Q: One threonine stands out at this site: it sits on a strand of the target and hydrogen-bonds with the nanobody's CDR3 loop. The target is molybdenum cofactor cytidylyltransferase from Flavobacterium.

Its sequence is: MACVIHQCGILILAAGSSSRMGRPKQLLEFESGTLLTHVIKTANNSKLYPVVVVLGANEELIKNSLQEQQLIIVTNENWQEGMASSIVKGITFIKEKYPDTDGIIIAVGDQPHINTTQLHQLVEAQNTSRLPIVACSYAGIIGTPALFHQSVFPELMSLKGDIGAKKIIEKRIQDVVTINFDKGIIDIDTEKEYQDLLRNQKK

The starting nanobody is: QLQLVESGGGLVQAGGSMRLSCAASGTSNIRLMGWHRQAPGKQRELVAKIEGGSTYYDDSVKGRFTISRDNTKNTVYLQMNSLKVEDTAVYYCAAIVLEGGLTLYWGQGTQVTVSS

How do they meet?

A: That residue is the target's Thr178, which pairs backbone to backbone with binder Leu102 and Leu104. The nanobody also covers a target helix carrying Glu124 and Thr128. All structures and outcomes here are computed predictions, untested by experiment. Numbering is sequential along each chain, with no antibody scheme, so residues from 120 upward are always the target's.

Q: Could threonine 103 to phenylalanine, in CDR3, give the binder a tighter hold?

A: Yes, the predicted hold is tighter. A hydrogen bond to target Thr178 gives way to a ring lying against it, which may bury more surface. Nearby contacts shift too, with binder Leu32 reaching Thr128. This mutant becomes the baseline, the design to beat.

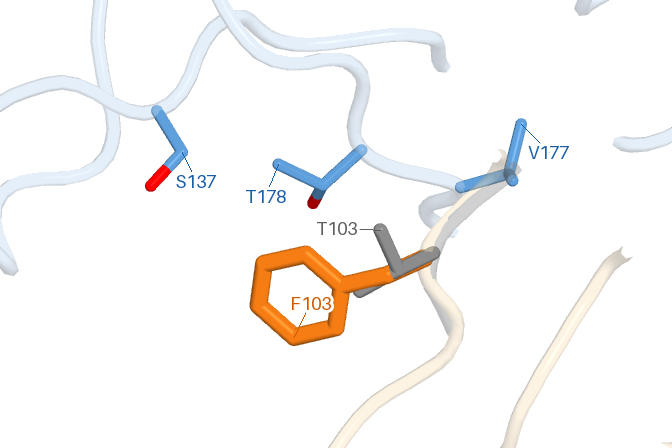
Threonine 103 to phenylalanine beside target Val177 and Thr178, with the old side chain gray, the new one orange and target residues blue. Each close-up shows one of several predicted models, with close polar atoms joined by dashes; the description keeps to bonds found in a majority of the models.

Q: Is phenylalanine 103 to tyrosine something I'd regret ordering?

A: Not really; modelled binding is about the same. Either ring rests on Thr178, so the added hydroxyl seems to offer little. The baseline keeps Phe103.

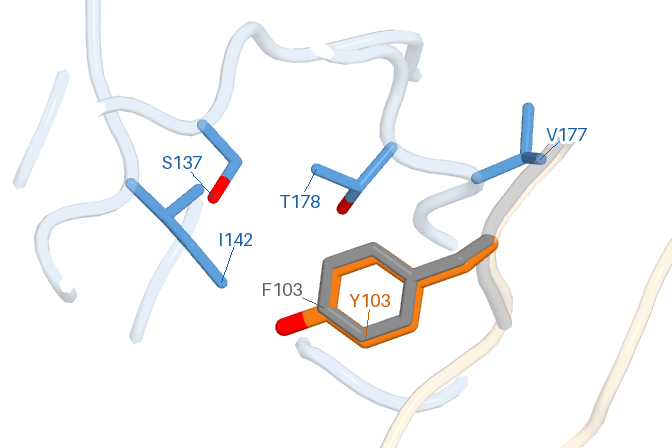
Phenylalanine 103 to tyrosine, near target Ile142 and Thr178.

Q: Would you expect lysine 49 to glutamine, in CDR2, to loosen the hold?

A: Yes, the prediction is much looser. Lys49 lies against target Thr128 and hydrogen-bonds to its backbone. The shorter, neutral glutamine may be unable to do that, though this mutant has no reliable pose to inspect.

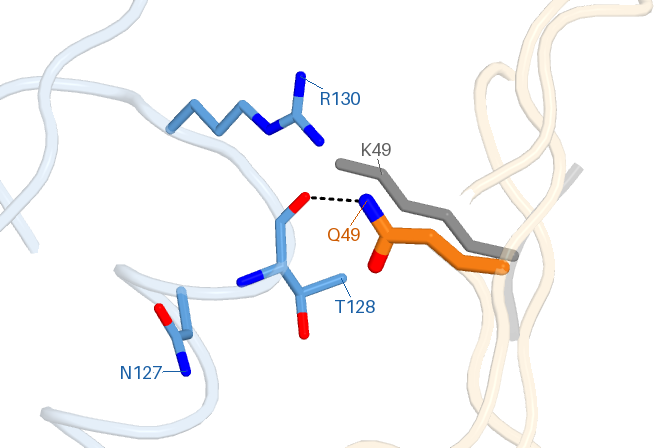
Lysine 49 to glutamine, near target Asn127, Thr128 and Arg130.

Q: Would trading the baseline for the asparagine 29 to aspartate mutant improve our hit?

A: Yes, it is a predicted improvement, and Asp29 is carried forward. Neither residue at this CDR1 position touches the target consistently, so the contacts don't explain the gain.

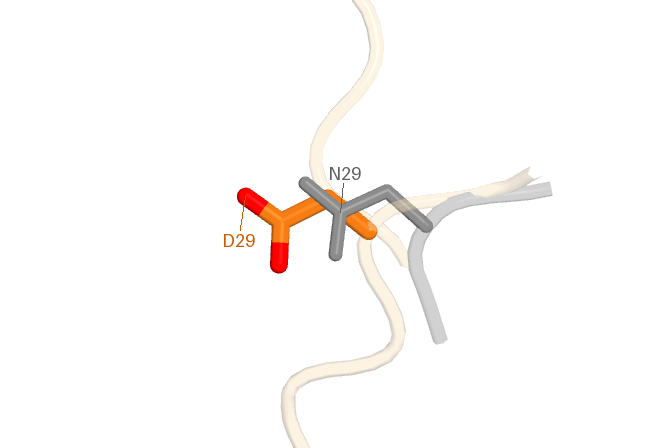
Asparagine 29 to aspartate, with no target residue close enough to draw.

Q: Should I expect phenylalanine 103 to serine, with leucine 104 to tryptophan, to boost binding?

A: No, expect a steep decline. In the baseline, Phe103 covers Thr178 while Leu104 nestles against Ala125 and Thr128 on the target helix. The mutant has no dependable pose. Tryptophan may be too bulky there, but the two swaps can't be separated.

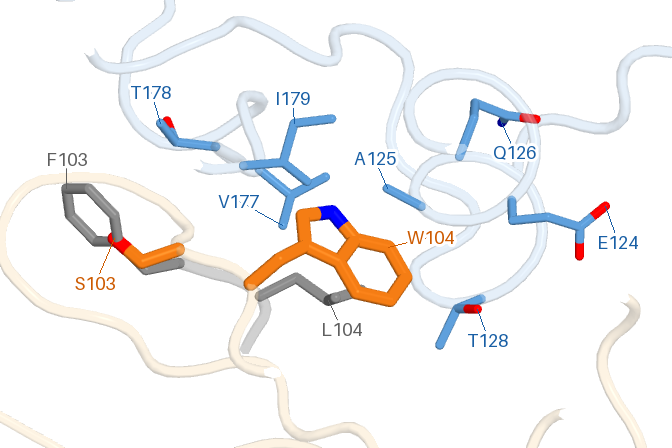
Phenylalanine 103 to serine and leucine 104 to tryptophan, overlaid on the earlier pose near target Ala125, Thr128 and Thr178.

Q: What is the expected affinity change for leucine 104 to aspartate?

A: A large predicted decrease, with no convincing bound arrangement. Leucine sits between the target's helix and strand, where burying a charge is probably costly.

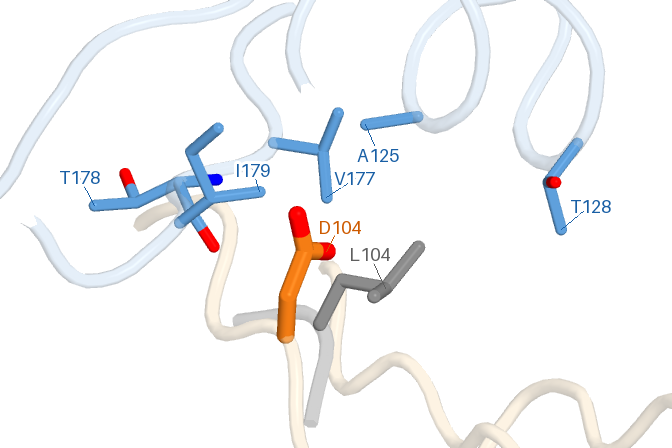
Leucine 104 to aspartate, overlaid on the earlier pose near target Ala125 and Thr178.

Q: Could leucine 104 to arginine give a tighter hold?

A: No, the computed hold is far looser, and the binder's placement is uncertain. With both charges faring badly, the space beside Ala125 appears to want a nonpolar group.

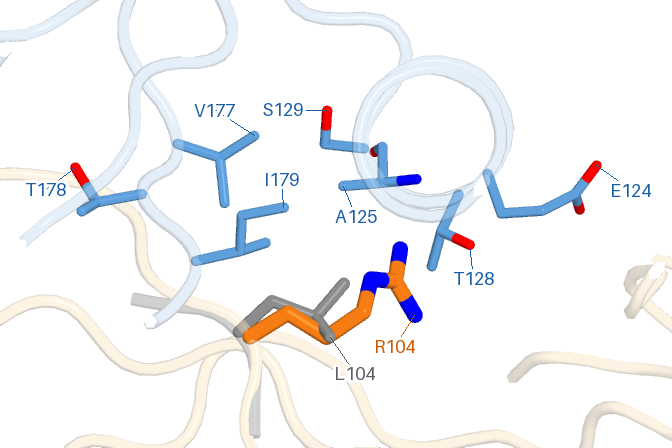
Leucine 104 to arginine, overlaid on the earlier pose near target Glu124, Ala125 and Thr128.

Q: Would I regret ordering glycine 101 to valine with phenylalanine 103 to threonine?

A: No, predicted binding improves, and this becomes the baseline. Gly101 has no lasting contact, whereas Val101 meets target Ile142, Ile173 and Thr178, a largely greasy patch that plausibly suits it. Thr103 and the Leu102 backbone regain hydrogen bonds to Thr178. Neither swap can take sole credit.

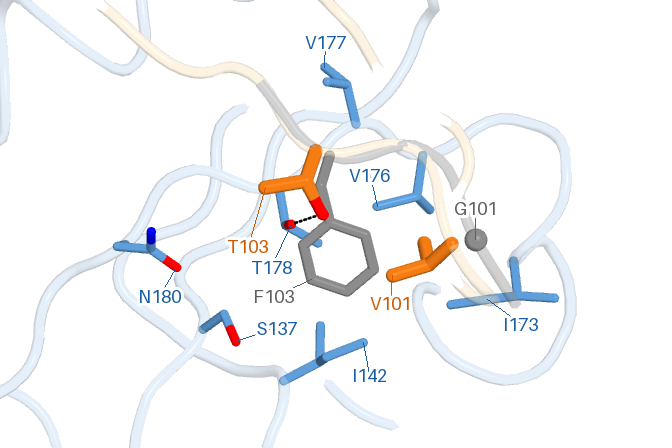
Glycine 101 to valine and phenylalanine 103 to threonine, near target Ile142, Ile173 and Thr178.

Q: Would you expect leucine 32 to histidine, with isoleucine 96 to tyrosine, to loosen the hold?

A: Yes, it is predicted to loosen greatly. In the baseline, CDR1's Leu32 leans on Thr128, and CDR3's Ile96 on Ser129 and Val177. Either new ring might disturb that fit, and no trustworthy pose shows which.

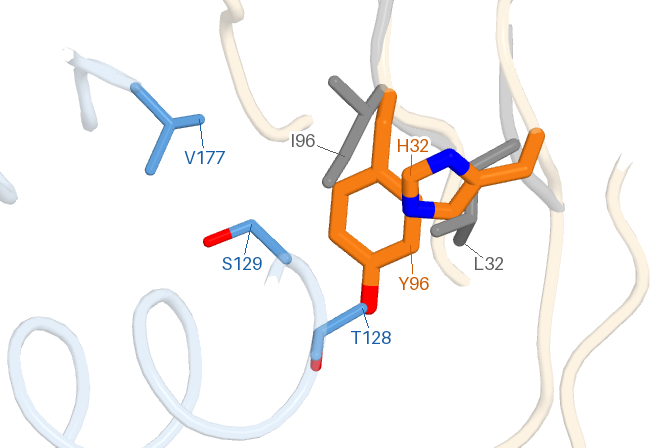
Leucine 32 to histidine and isoleucine 96 to tyrosine, overlaid on the earlier pose near target Thr128, Ser129 and Val177.

Q: Would moving to tyrosine 56 to glutamate, plus leucine 102 to glycine, improve our hit?

A: No, it is a major predicted setback. In CDR2, Glu56 forms a salt bridge with target Arg130, which Tyr56 only grazes. Gly102 keeps the backbone bonds to Thr178 but loses leucine's contact with Val177. That loss and a floppier loop may outweigh the bridge.

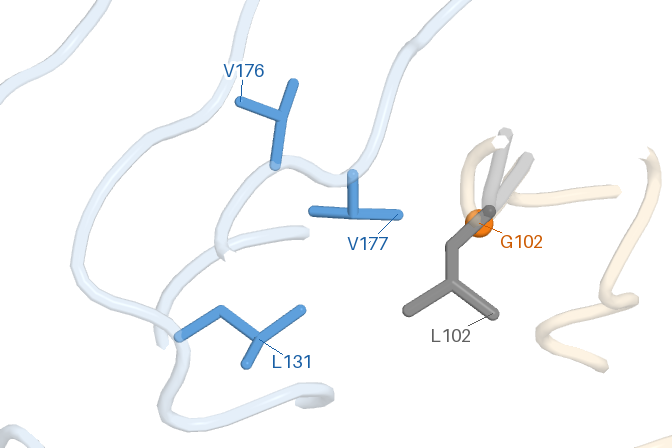
Leucine 102 to glycine, near target Leu131, Val176 and Val177.

Q: Should I expect leucine 104 to glycine to boost binding?

A: No, expect a sharp drop, with no settled pose. Glycine could still offer a backbone bond to Thr178, so the missing side chain against Ala125 and Thr128 is a likely cause.

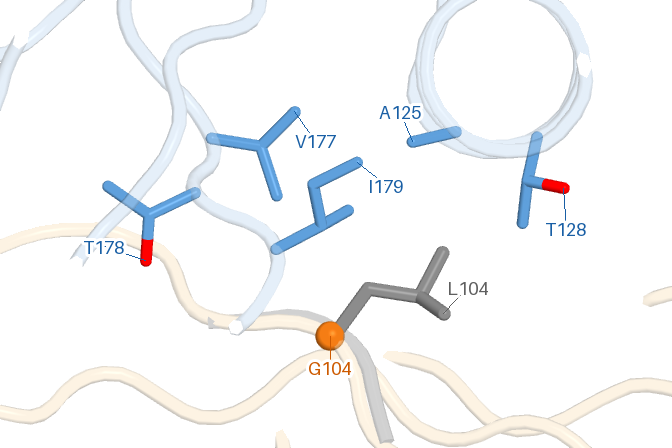
Leucine 104 to glycine, overlaid on the earlier pose near target Ala125, Thr128 and Thr178.

Q: What affinity change is expected for tyrosine 56 to glutamate with isoleucine 96 to tyrosine?

A: A predicted increase, and both join the baseline. Glu56 again pairs with Arg130, while Tyr96 keeps isoleucine's contacts and extends to Thr128. Binder Leu104 shifts from Ala125 toward Ile179. The credit belongs to the pair, but suspicion for the earlier setbacks now leans toward their former partners, His32 and Gly102.

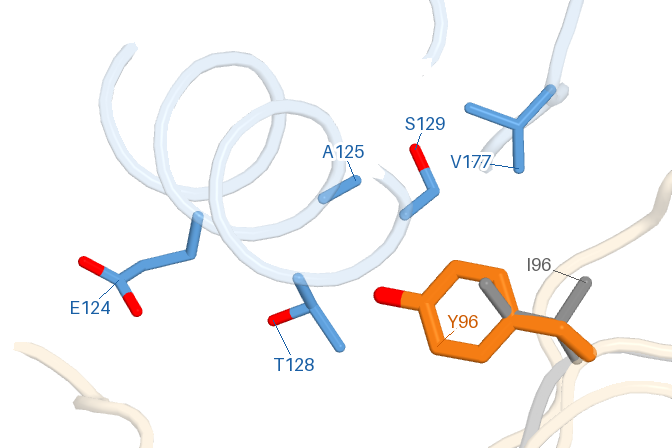
Isoleucine 96 to tyrosine, near target Thr128, Ser129 and Val177.

Q: Could leucine 104 to histidine tighten the hold of this baseline?

A: No, the modelled hold is much weaker, and no clear pose emerges. A flat, polar ring is probably a poor substitute for leucine against Ile179.

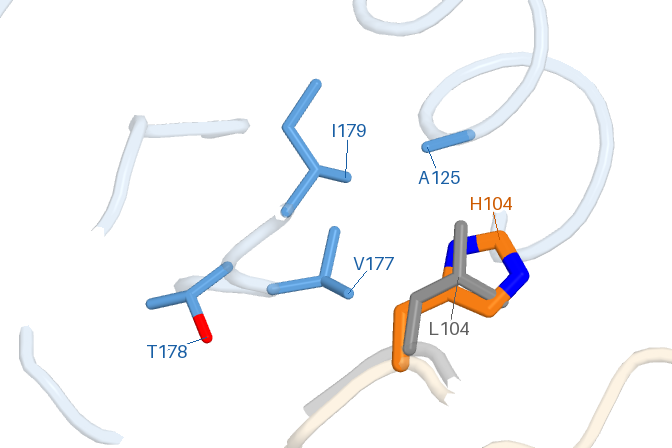
Leucine 104 to histidine, overlaid on the earlier pose near target Thr178 and Ile179.

Q: Is leucine 32 to threonine an order I'd regret?

A: Probably; predicted binding gets far worse. Leu32 reaches target Thr128, while the shorter threonine makes no stable contact, suggesting that this small piece of packing matters.

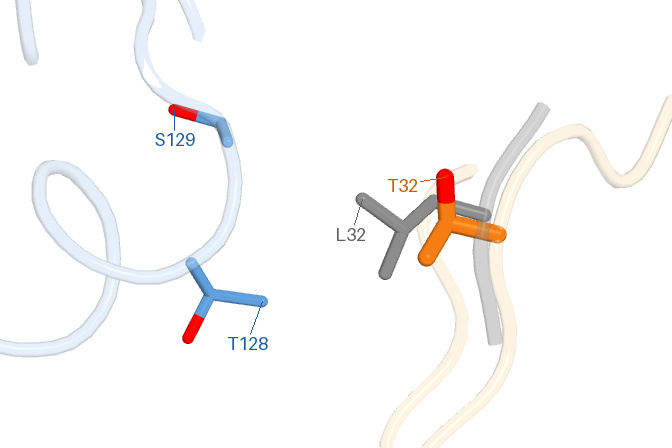
Leucine 32 to threonine, near target Thr128 and Ser129.

Q: Would leucine 102 to tryptophan, with threonine 103 to histidine, loosen the hold?

A: Yes, it is expected to loosen a great deal. Yet Trp102 keeps Val177 and adds Leu131 and a backbone bond to Val176, while His103 hydrogen-bonds to Asn180 as well as Thr178. The contacts don't account for this result; a busier interface need not be a better one.

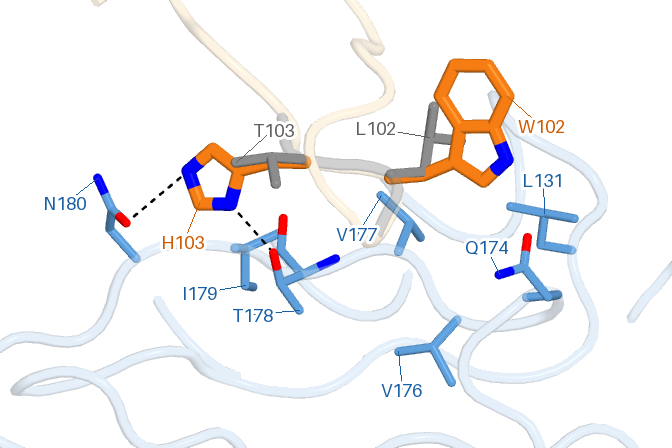
Leucine 102 to tryptophan and threonine 103 to histidine, near target Leu131, Val177, Thr178 and Asn180.

Q: Would tyrosine 96 to arginine, with leucine 104 to isoleucine, improve on the baseline?

A: No, the prediction is a severe setback, without a credible pose. Arginine puts a charge where the ring covers Thr128, Ser129 and Val177, and isoleucine's earlier branch may fit Ile179 poorly. Either could be responsible.

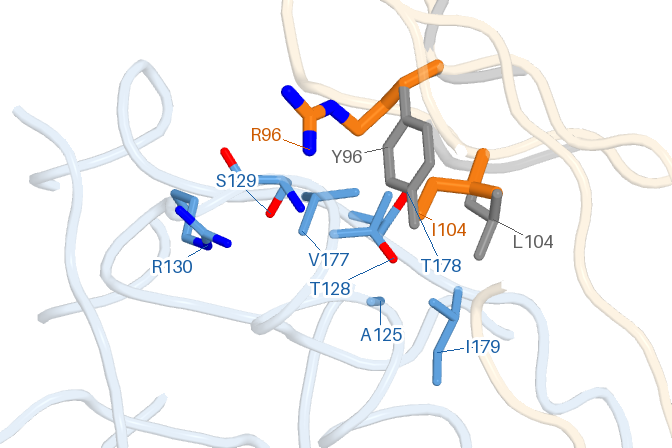
Tyrosine 96 to arginine and leucine 104 to isoleucine, overlaid on the earlier pose near target Thr128, Val177 and Ile179.

Q: With Glu56 and Tyr96 in place, should I expect a boost from leucine 104 to glycine?

A: No, expect another large decline. This time there is a pose to read: the backbone bond to Thr178 survives, but the Ile179 contact disappears. Binder Tyr96 shifts from Ser129 to Ala125, apparently without making up for the leucine.

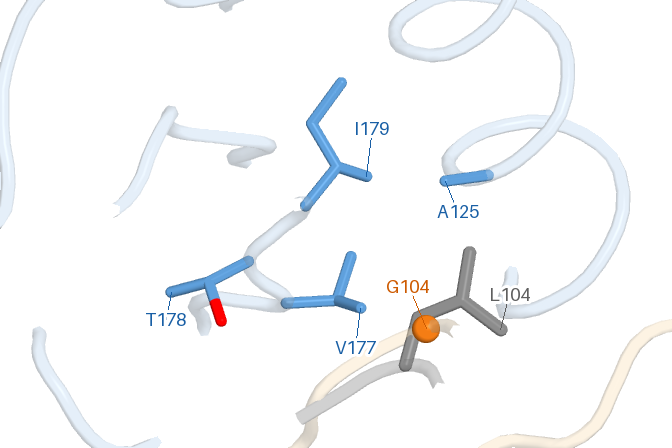
Leucine 104 to glycine, near target Ala125, Thr178 and Ile179.

Q: What is the expected affinity change for leucine 32 to lysine with leucine 104 to isoleucine?

A: A large computed decrease, with no well-defined placement. Lysine brings charge to the Thr128 contact, and isoleucine changes the shape facing Ile179. Their separate effects are unknown, and both leucines stay.

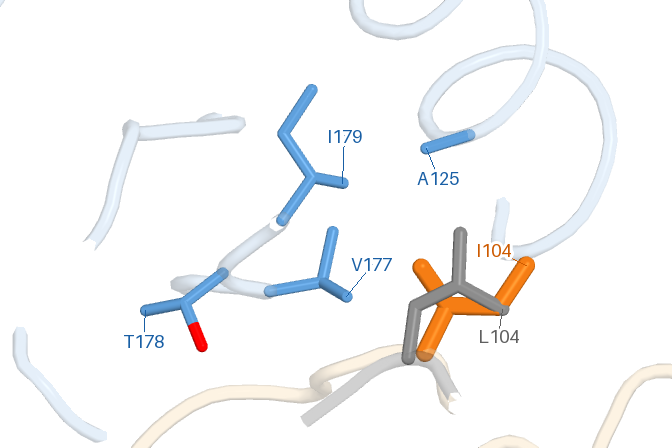
Leucine 104 to isoleucine, overlaid on the earlier pose near target Ala125 and Ile179.

Q: Which design ranks best overall?

A: The one combining asparagine 29 to aspartate, tyrosine 56 to glutamate, isoleucine 96 to tyrosine and glycine 101 to valine. It is predicted to bind far better than the start, and its interface is modelled with confidence.

Its sequence is: QLQLVESGGGLVQAGGSMRLSCAASGTSDIRLMGWHRQAPGKQRELVAKIEGGSTEYDDSVKGRFTISRDNTKNTVYLQMNSLKVEDTAVYYCAAYVLEGVLTLYWGQGTQVTVSS

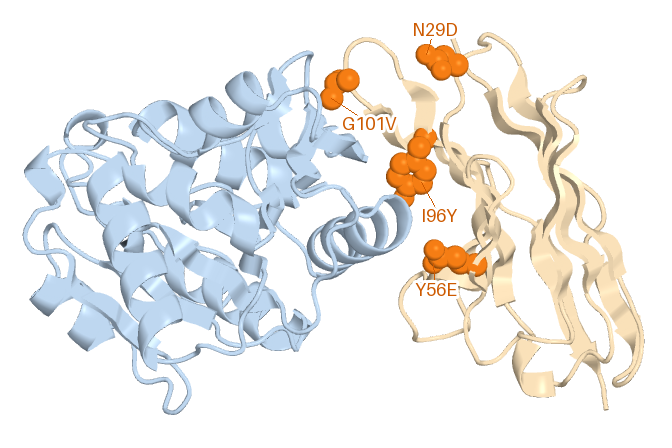
The whole final complex, with the target pale blue, the binder pale orange and side chains that differ from the start as orange spheres.

Q: So what does this target want from a binder?

A: The predictions favor a CDR3 that pairs its backbone with target Thr178 and surrounds it with nonpolar side chains: Val101 against Ile173 and Val176, Leu102 against Val177, and Leu104 against Ile179. Binder position 103 is more forgiving, with threonine in the best design and phenylalanine or tyrosine accepted alongside Gly101.

Around target Thr128, they favor binder Leu32 and Tyr96 for packing and Lys49 for a hydrogen bond to its backbone, with acidic Glu56 facing Arg130. Asp29 helps for no visible reason.

They disfavor shortening Leu32, replacing Lys49 with glutamine, and putting a charge, histidine or glycine at 104. Glycine or tryptophan at 102, isoleucine or tryptophan at 104, histidine or lysine at 32, and arginine at 96 also look risky, though each appears only in a double swap.